# Pairing a minibinder with exposed strands on a Rhodobacterales protein

An exposed β-strand poses a particular chemical problem. Its backbone groups can hydrogen-bond to water, so a binder must replace that water with well-aligned bonds of its own while accommodating the neighboring side chains. Here the target is a pyridoxal phosphate biosynthetic protein from Rhodobacterales, and the site mixes strands, loops and a little helix. The binder has 89 residues and meets it mainly through its third and fourth strands. Every structure and every gain, loss or tie described here is a computational estimate, not a measurement.

Target sequence: MTPIQMLRPAALAACLALPLPLAAQSVGECDWRARADAIPEPWEAHTMTFANGEVRIALLDTIEPAMVPFHLLVLAPPYDLVGGRTCRVVSWEGTRGFYGLSLEGVTAEYDPAVGLRLQLPAAVPDADGRETPMWLSVTINQATGQVGAALTPDY

Starting binder: GIITVERPGARVELDVSPNASLNINIQLPPDSDKSVRVRLLERKDNVVRFRVRITDADGNARLFEYTYRYEDGEFKLVEERELDPSDDQ

Structure prediction before any mutation:
């Protein structure tokens, strides 16, 4: 009598490793990162406004983690029921900030099809913890409160 | 002080006041299909230098560079020049 041949179930390792956007910056609701005391002094050098004051940005320095403490605060229309603006924090990855971020050298662009687009000098760490210069682009739709962000290399 | 630059189809205002955040306003007519880019190049020693790039719907661009100096309680135009749009960084 020949033994019954056991069928090998083929391992269905069809887990799709879909590529994720590699340059996705985190845009979140304002939270612990967006403290008023995280805005460095002097405040006028670390804040800017656009659209007759309807859009406001501020540099945030959370101090920790010390290598990546910098974030961008964005306040923009629309307003909620009590008159509060849409509040967003732009970070590098999740709640991790940038290695560097500056409002000096800002570019502001208005395109009726897109809204307000800002470009700021930024930096992220490389694998050795060294500064890699980048441009942070932030798109602000004042009608919806949508805030988008992307990094591109600074050559 | 307030710097106002007017070009056909675009108005740009920069409010550069002591003890106040920099304000940049870009104003287009209703239903405009142009885009306007303002790049701040320098803000120190009473000097503000910036570029304004105006791009129409066909992708044609004009680039202008402005230098203002704060003197006698107001910003005064020191230099205005048109640049090749390919010089826009």
């Amino acid at each position: 009598m020949t033994p019954i041949q056991m069928l090998r179930p083929a391992a269905l390792a069809a887990c799709l490793a879909l590529p994720l956007p590699l340059a996705a910056q985190s845009v979140g609701e304002c939270d612990w990162r967006a403290r008023a005391d995280a805005i460095p002094e002097p405040w006028e050098a670390h804040t800017m406004t656009f659209a007759n004051g309807e859009v406001r940005i501020a540099l945030l320095d959370t101090i920790e983690p010390a290598m990546v403490p910098f974030h961008l605060l964005v306040l923009a229309p629309p307003y909620d029921l009590v008159g509060g603006r849409t509040c967003r924090v732009v970070s590098w990855e999740g709640t991790r900030g940038f290695y560097g971020l500056s409002l000096e050298g800002v570019t502001a662009e208005y395109d009726p099809a897109v809204g307000l687009r800002l470009q700021l000098p930024a930096a992220v760490p490389d694998a050795d913890g060294r500064e890699t210069p980048m441009w942070l682009s932030v798109t602000i739709n004042q009608a919806t409160g949508q805030v988008g962000a992307a990094l591109t290399p600074d050559y | 002080g307030i710097i106002t630059v007017e070009r056909p189809g675009a108005r740009v205002e920069l409010d550069v006041s002591p003890n106040a955040s920099l304000n940049i306003n870009i104003q287009l007519p209703p239903d405009s299909d142009k885009s306007v880019r303002v790049r701040l190049l320098e803000r120190k020693d009473n000097v503000v230098r910036f570029r304004v790039r105006i791009t129409d719907a066909d992708g044609n661009a004009r680039l202008f560079e402005y230098t203002y100096r704060y003197e006698d309680g107001e910003f005064k135009l020191v230099e205005e020049r048109e640049l090749d749009p390919s010089d826009d960084q």

## 1. R39H

Binder Arg39, on strand 4, rests against target Thr107. Shortening it to histidine is predicted to be neutral. His39 hydrogen-bonds to the backbone of target Gly105 instead, perhaps an even trade. The starting design remains the current lead.

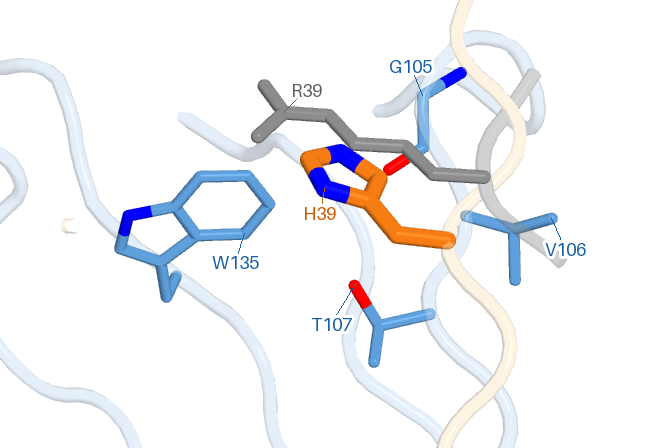
R39H near target Gly105, Val106, Thr107 and Trp135, with the old side chain gray, the new one orange and target residues blue. Each close-up shows one of several predicted models, with close polar atoms joined by dashes; the description keeps to bonds found in a majority of the models.

## 2. L40I

Binder Leu40 shares a backbone hydrogen bond with target Val106. With isoleucine, predicted affinity is about the same, and the change is set aside. Ile40 only grazes Val106, which suggests that this contact contributes little.

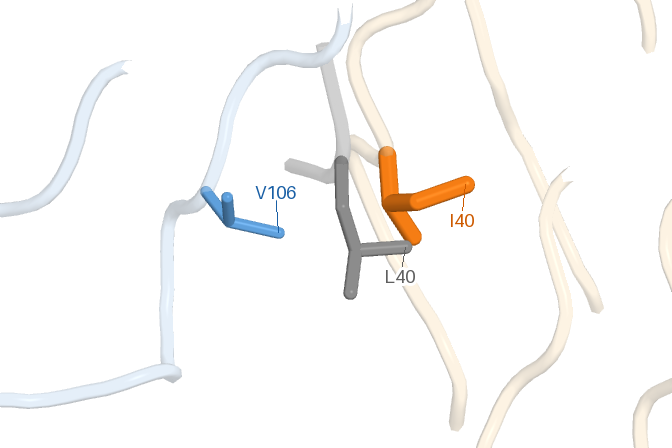
L40I beside target Val106.

## 3. I26L

Binder Ile26, on strand 3, lies against target Ala108, Glu109 and Tyr110. Leucine is predicted to be beneficial, and this variant becomes the current lead. Leu26 touches the same residues, while binder Ser35 gains a hydrogen bond to target Glu109. Leucine branches farther from the backbone and may fit this surface more comfortably.

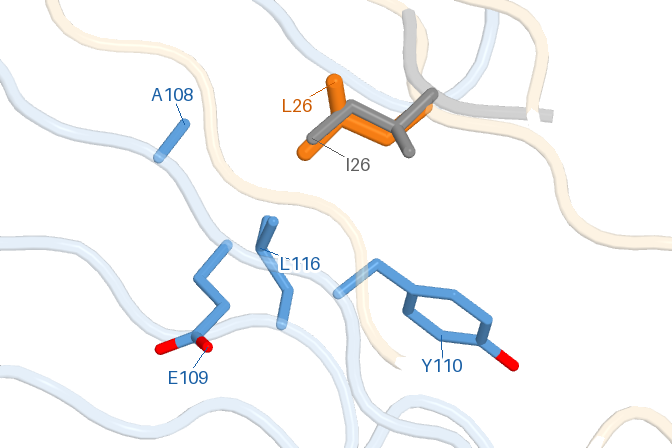
I26L with target Ala108, Glu109, Tyr110 and Leu116.

## 4. S21F/R39H

Binder Ser21 hydrogen-bonds to target Thr47, and Arg39 touches target Thr107. The calculation favors this pair, and both changes enter the current lead. Phe21 now lies against target Trp43 and Glu44, and His39 against Gly105. Since R39H alone was neutral earlier, the likelier contributor is the phenyl ring, which can bury nonpolar surface against tryptophan.

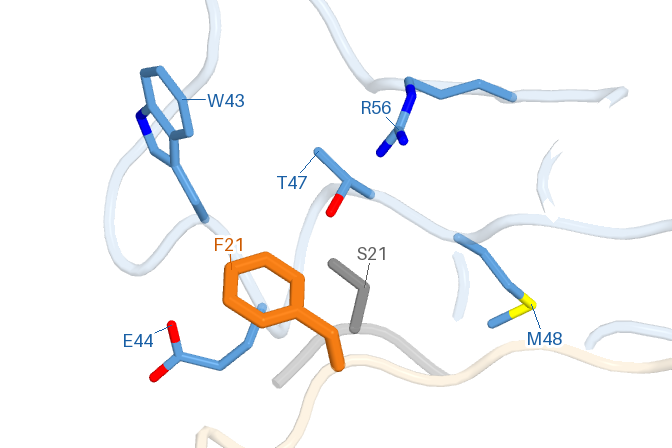
S21F with target Trp43, Glu44, Thr47, Met48 and Arg56.

## 5. L28Y/S35D

Binder Leu28, in a loop, contacts target Tyr110 and Pro112, while Ser35 bonds to Glu109 and touches Asp111. Predicted affinity is much lower, so the current lead stays. Tyr28 misses Pro112, Asp35 sits near the like-charged Glu109, and binder Val36 loses its backbone bond to Tyr110. Repulsion and poorer packing could both contribute.

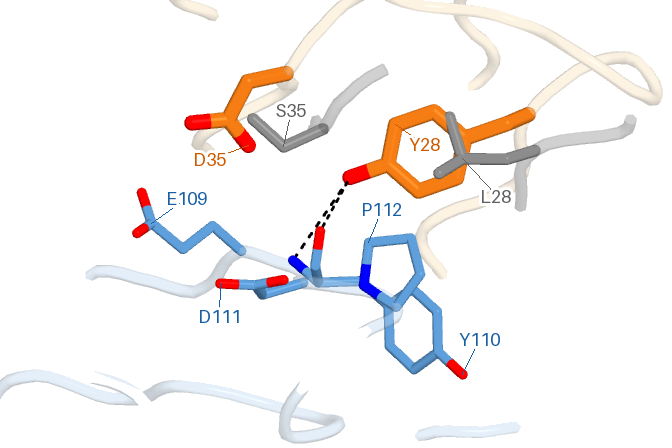
L28Y/S35D with target Glu109, Tyr110, Asp111 and Pro112.

## 6. N23D/L40I

Binder Asn23 hydrogen-bonds to target Thr49 and the backbone of Phe50 and Gly53; Leu40 now both bonds to and packs against Val106. The pair is predicted to be neutral and is not kept. Asp23 bonds to Thr49 and the backbone of Asn52 and Gly53, and Ile40 preserves leucine's contacts. Binder Ile24 gains packing but Asn25 loses its hydrogen bonds, effects that may cancel.

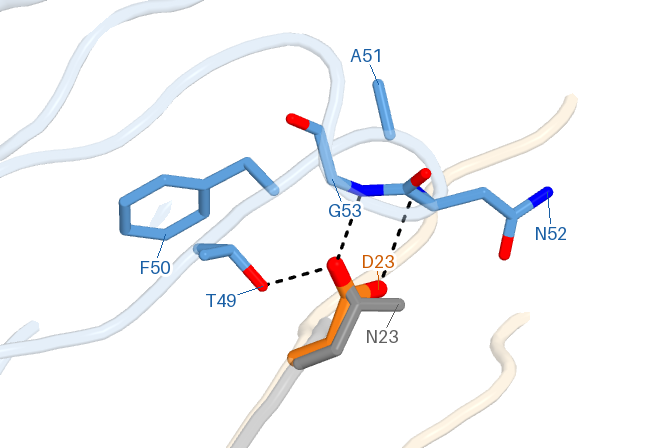
N23D with target Thr49, Phe50, Ala51, Asn52 and Gly53.

## 7. S35D/H39Y

Binder Ser35 sits by target Glu109 and Asp111, and His39 touches target Gly105. The calculation strongly disfavors this variant, and it is dropped. No reliable bound arrangement emerges, so there are no contacts to interpret. Aspartate near two acidic residues is a plausible liability, but tyrosine may share the blame.

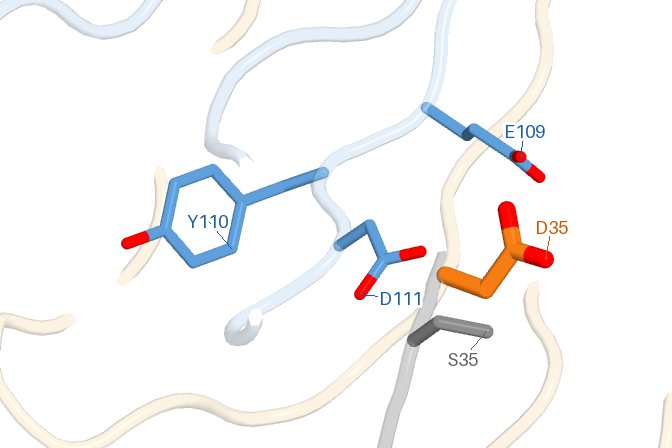
S35D with target Glu109, Tyr110 and Asp111.

## 8. L26I/K34L

Binder Leu26 covers target Ala108 through Tyr110, whereas loop residue Lys34 only brushes Tyr110 and Pro112. The pair is predicted to be highly deleterious and is discarded. Ile26 loses Ala108, Leu34 stays peripheral, and binder Asn23 and Ile24 lose bonds to the target backbone. This agrees with the earlier preference for leucine at 26, although K34L may add to the cost.

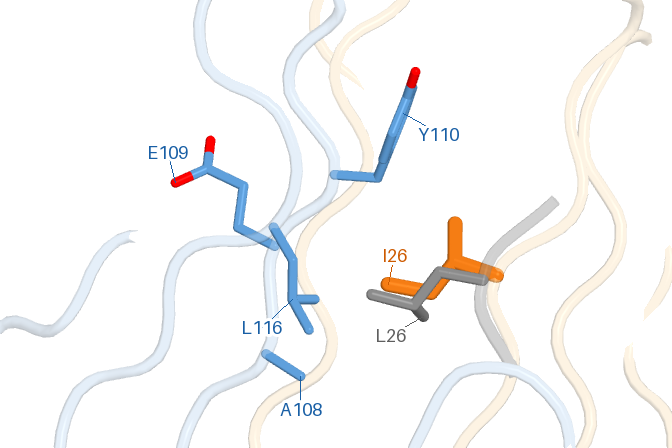
L26I with target Ala108, Glu109, Tyr110 and Leu116.

## 9. L40I

In the current lead, binder Leu40 meets target Val106 through both a backbone bond and packing. Isoleucine leaves predicted affinity essentially unchanged, so leucine stays. Both contacts survive, suggesting that either branching pattern fits.

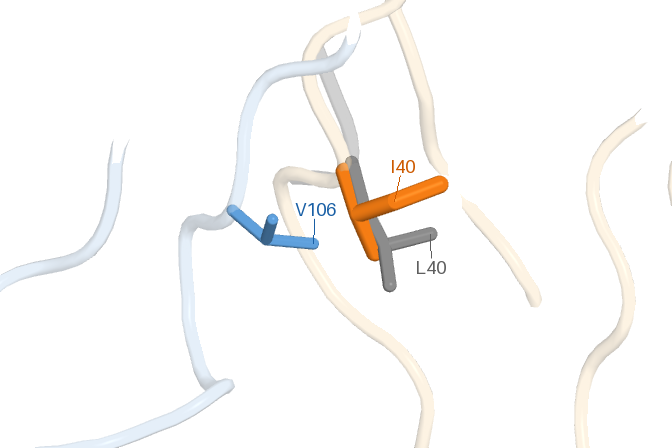
L40I next to target Val106.

## 10. F21N/S35H

Binder Phe21 leans on target Trp43 and Glu44, and Ser35 bonds to Glu109. Predicted affinity is far lower, and neither change is retained. Asn21 bonds to target Thr47 but leaves Trp43, while His35 loses Glu109 and scarcely reaches Tyr110. Backbone bonds to target Ala51 and Tyr110 also disappear, so the damage may be spread over both binder strands.

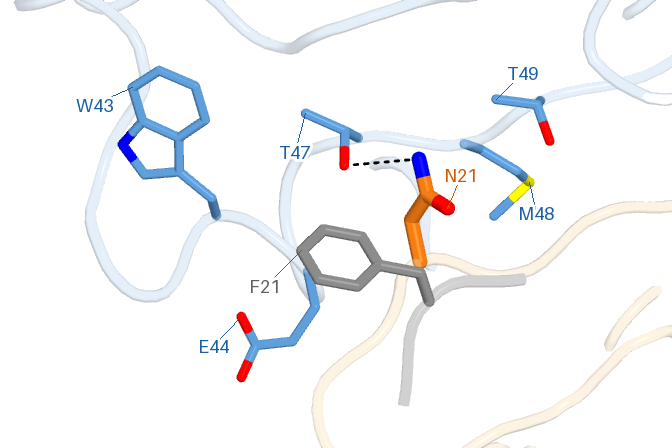
F21N with target Trp43, Glu44, Thr47, Met48 and Thr49.

## 11. A20G/D87L

Binder Ala20 touches target Glu44, while Asp87, near the binder's C-terminus, has no consistent partner. The pair is predicted to be beneficial and joins the current lead. Gly20 hardly reaches Glu44, Leu87 makes no lasting contact, and binder His39 gains a bond to the backbone of target Gly105. These contacts do not clearly explain the gain, and neither change can be credited alone.

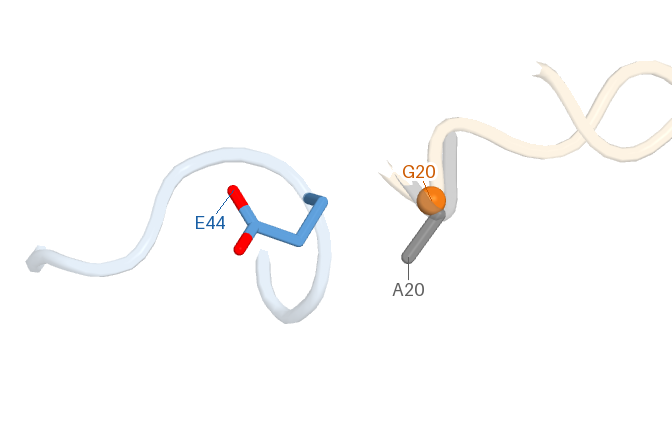
A20G beside target Glu44.

## 12. L22I/L26R

Binder Leu22 packs against target Met48 and pairs with the backbone of Thr49; Leu26 covers Ala108 through Tyr110. This variant is heavily disfavored by the calculation and is set aside. Ile22 keeps the backbone bond but loses Met48, Arg26 retains only Tyr110, and binder Leu28 loses its packing. A long, charged side chain probably suits this patch poorly, though the loss at Met48 may also matter.

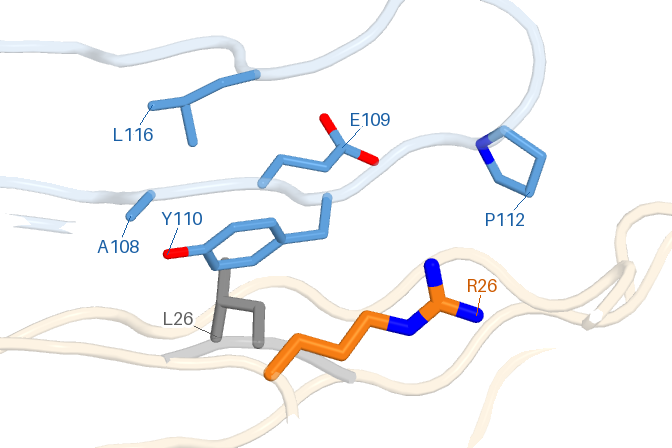
L26R with target Ala108, Glu109, Tyr110, Pro112 and Leu116.

## 13. L22F/L28Y

Binder Leu22 touches target Met48, and Leu28 spans target Tyr110 and Pro112. Making both aromatic gives much lower predicted affinity, and the current lead stands. Phe22 loses Met48, while Tyr28 bonds to the backbone of Tyr110 but again misses Pro112. Flat rings may fit these spots less well than leucine does.

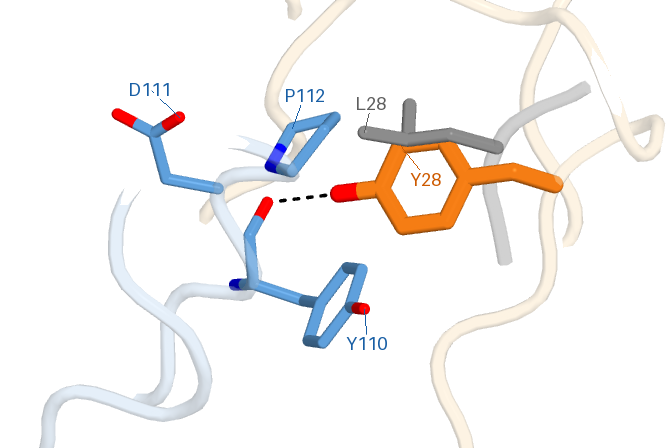
L28Y with target Tyr110, Asp111 and Pro112.

## 14. R37Y

Binder Arg37 lies across target Thr107 and Glu109. Tyrosine is predicted to be neutral and is not adopted. It covers the same residues, suggesting that positive charge is dispensable here, even though arginine forms a salt bridge with Glu109 in the starting design.

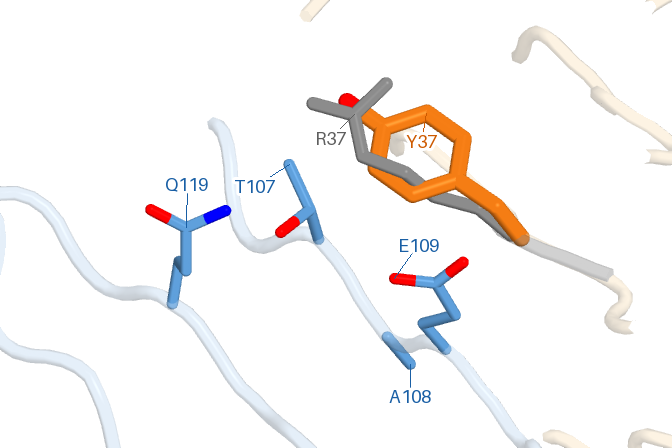
R37Y with target Thr107, Ala108, Glu109 and Gln119.

## 15. I24Q/R37K

Binder Ile24 packs against target Phe50 and makes backbone bonds to Thr49 and Ala51; Arg37 touches Thr107 and Glu109. The pair is predicted to be strongly deleterious and is dropped. Lys37 keeps arginine's contacts, but Gln24 loses the Ala51 bond, and binder Phe21 and Leu22 lose their original packing. A polar amide beside Phe50 is the likelier cause, though it is not tested alone.

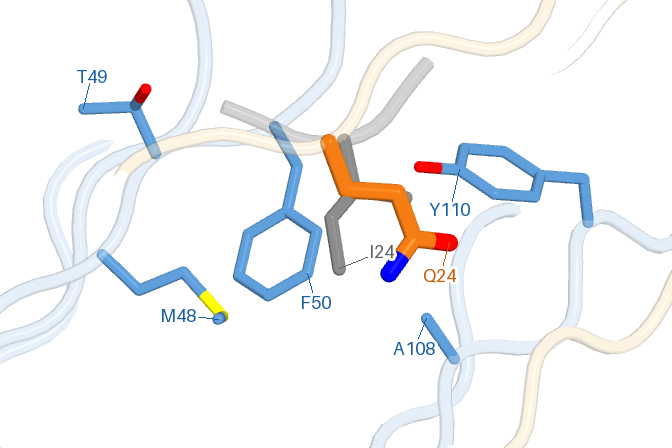
I24Q with target Met48, Thr49, Phe50, Ala108 and Tyr110.

## 16. N23D/L40I

This pair returns on the updated lead, where binder Asn23 bonds to target Thr49, Phe50 and Gly53, and Leu40 meets Val106. The calculation shows no clear preference, so the current lead stays. Ile40 matches leucine's contacts, and Asp23 adds a bond to the backbone of target Asn52, perhaps offset by binder Asn25 again losing its hydrogen bonds.

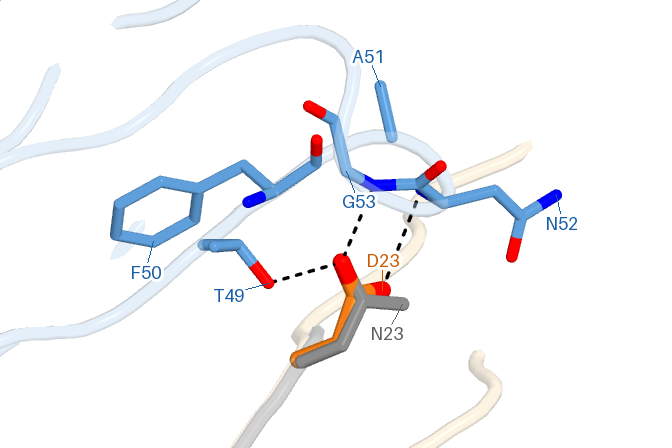
N23D alongside target Thr49 through Gly53.

## What this target wants from a binder

The best design is variant 11, carrying A20G/S21F/I26L/R39H/D87L. Its predicted affinity is much higher than that of the starting design, and its interface is modelled with confidence.

Final binder: GIITVERPGARVELDVSPNGFLNINLQLPPDSDKSVRVHLLERKDNVVRFRVRITDADGNARLFEYTYRYEDGEFKLVEERELDPSLDQ

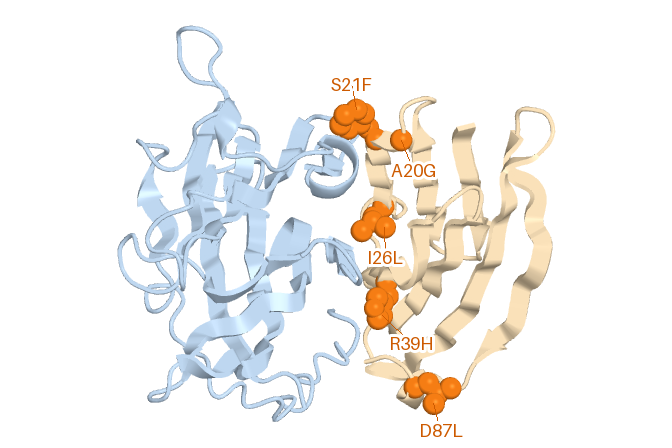
The final complex, with the target pale blue, the binder pale orange and side chains that differ from the start as orange spheres.

The predictions favor two runs of backbone pairing: binder residues 22 and 24 with target Thr49 and Ala51, and binder residues 36, 38 and 40 with target Tyr110, Ala108 and Val106. Around these they favor nonpolar side chains of particular shapes: phenylalanine at 21 against Trp43, leucine at 22 against Met48, isoleucine at 24 against Phe50, and leucines at 26 and 28 flanking Tyr110. Only the preference at 26 rests on a single change.

Small, uncharged serine appears to suit binder position 35, beside target Glu109. Other positions look more tolerant, with little predicted difference between asparagine and aspartate at 23, arginine and tyrosine at 37, arginine and histidine at 39, or leucine and isoleucine at 40.

With the caution that each was tested alongside another change, the predictions argue against aspartate or histidine at 35, polar or charged residues at 21, 24 and 26, isoleucine or phenylalanine at 22, and tyrosine at 28.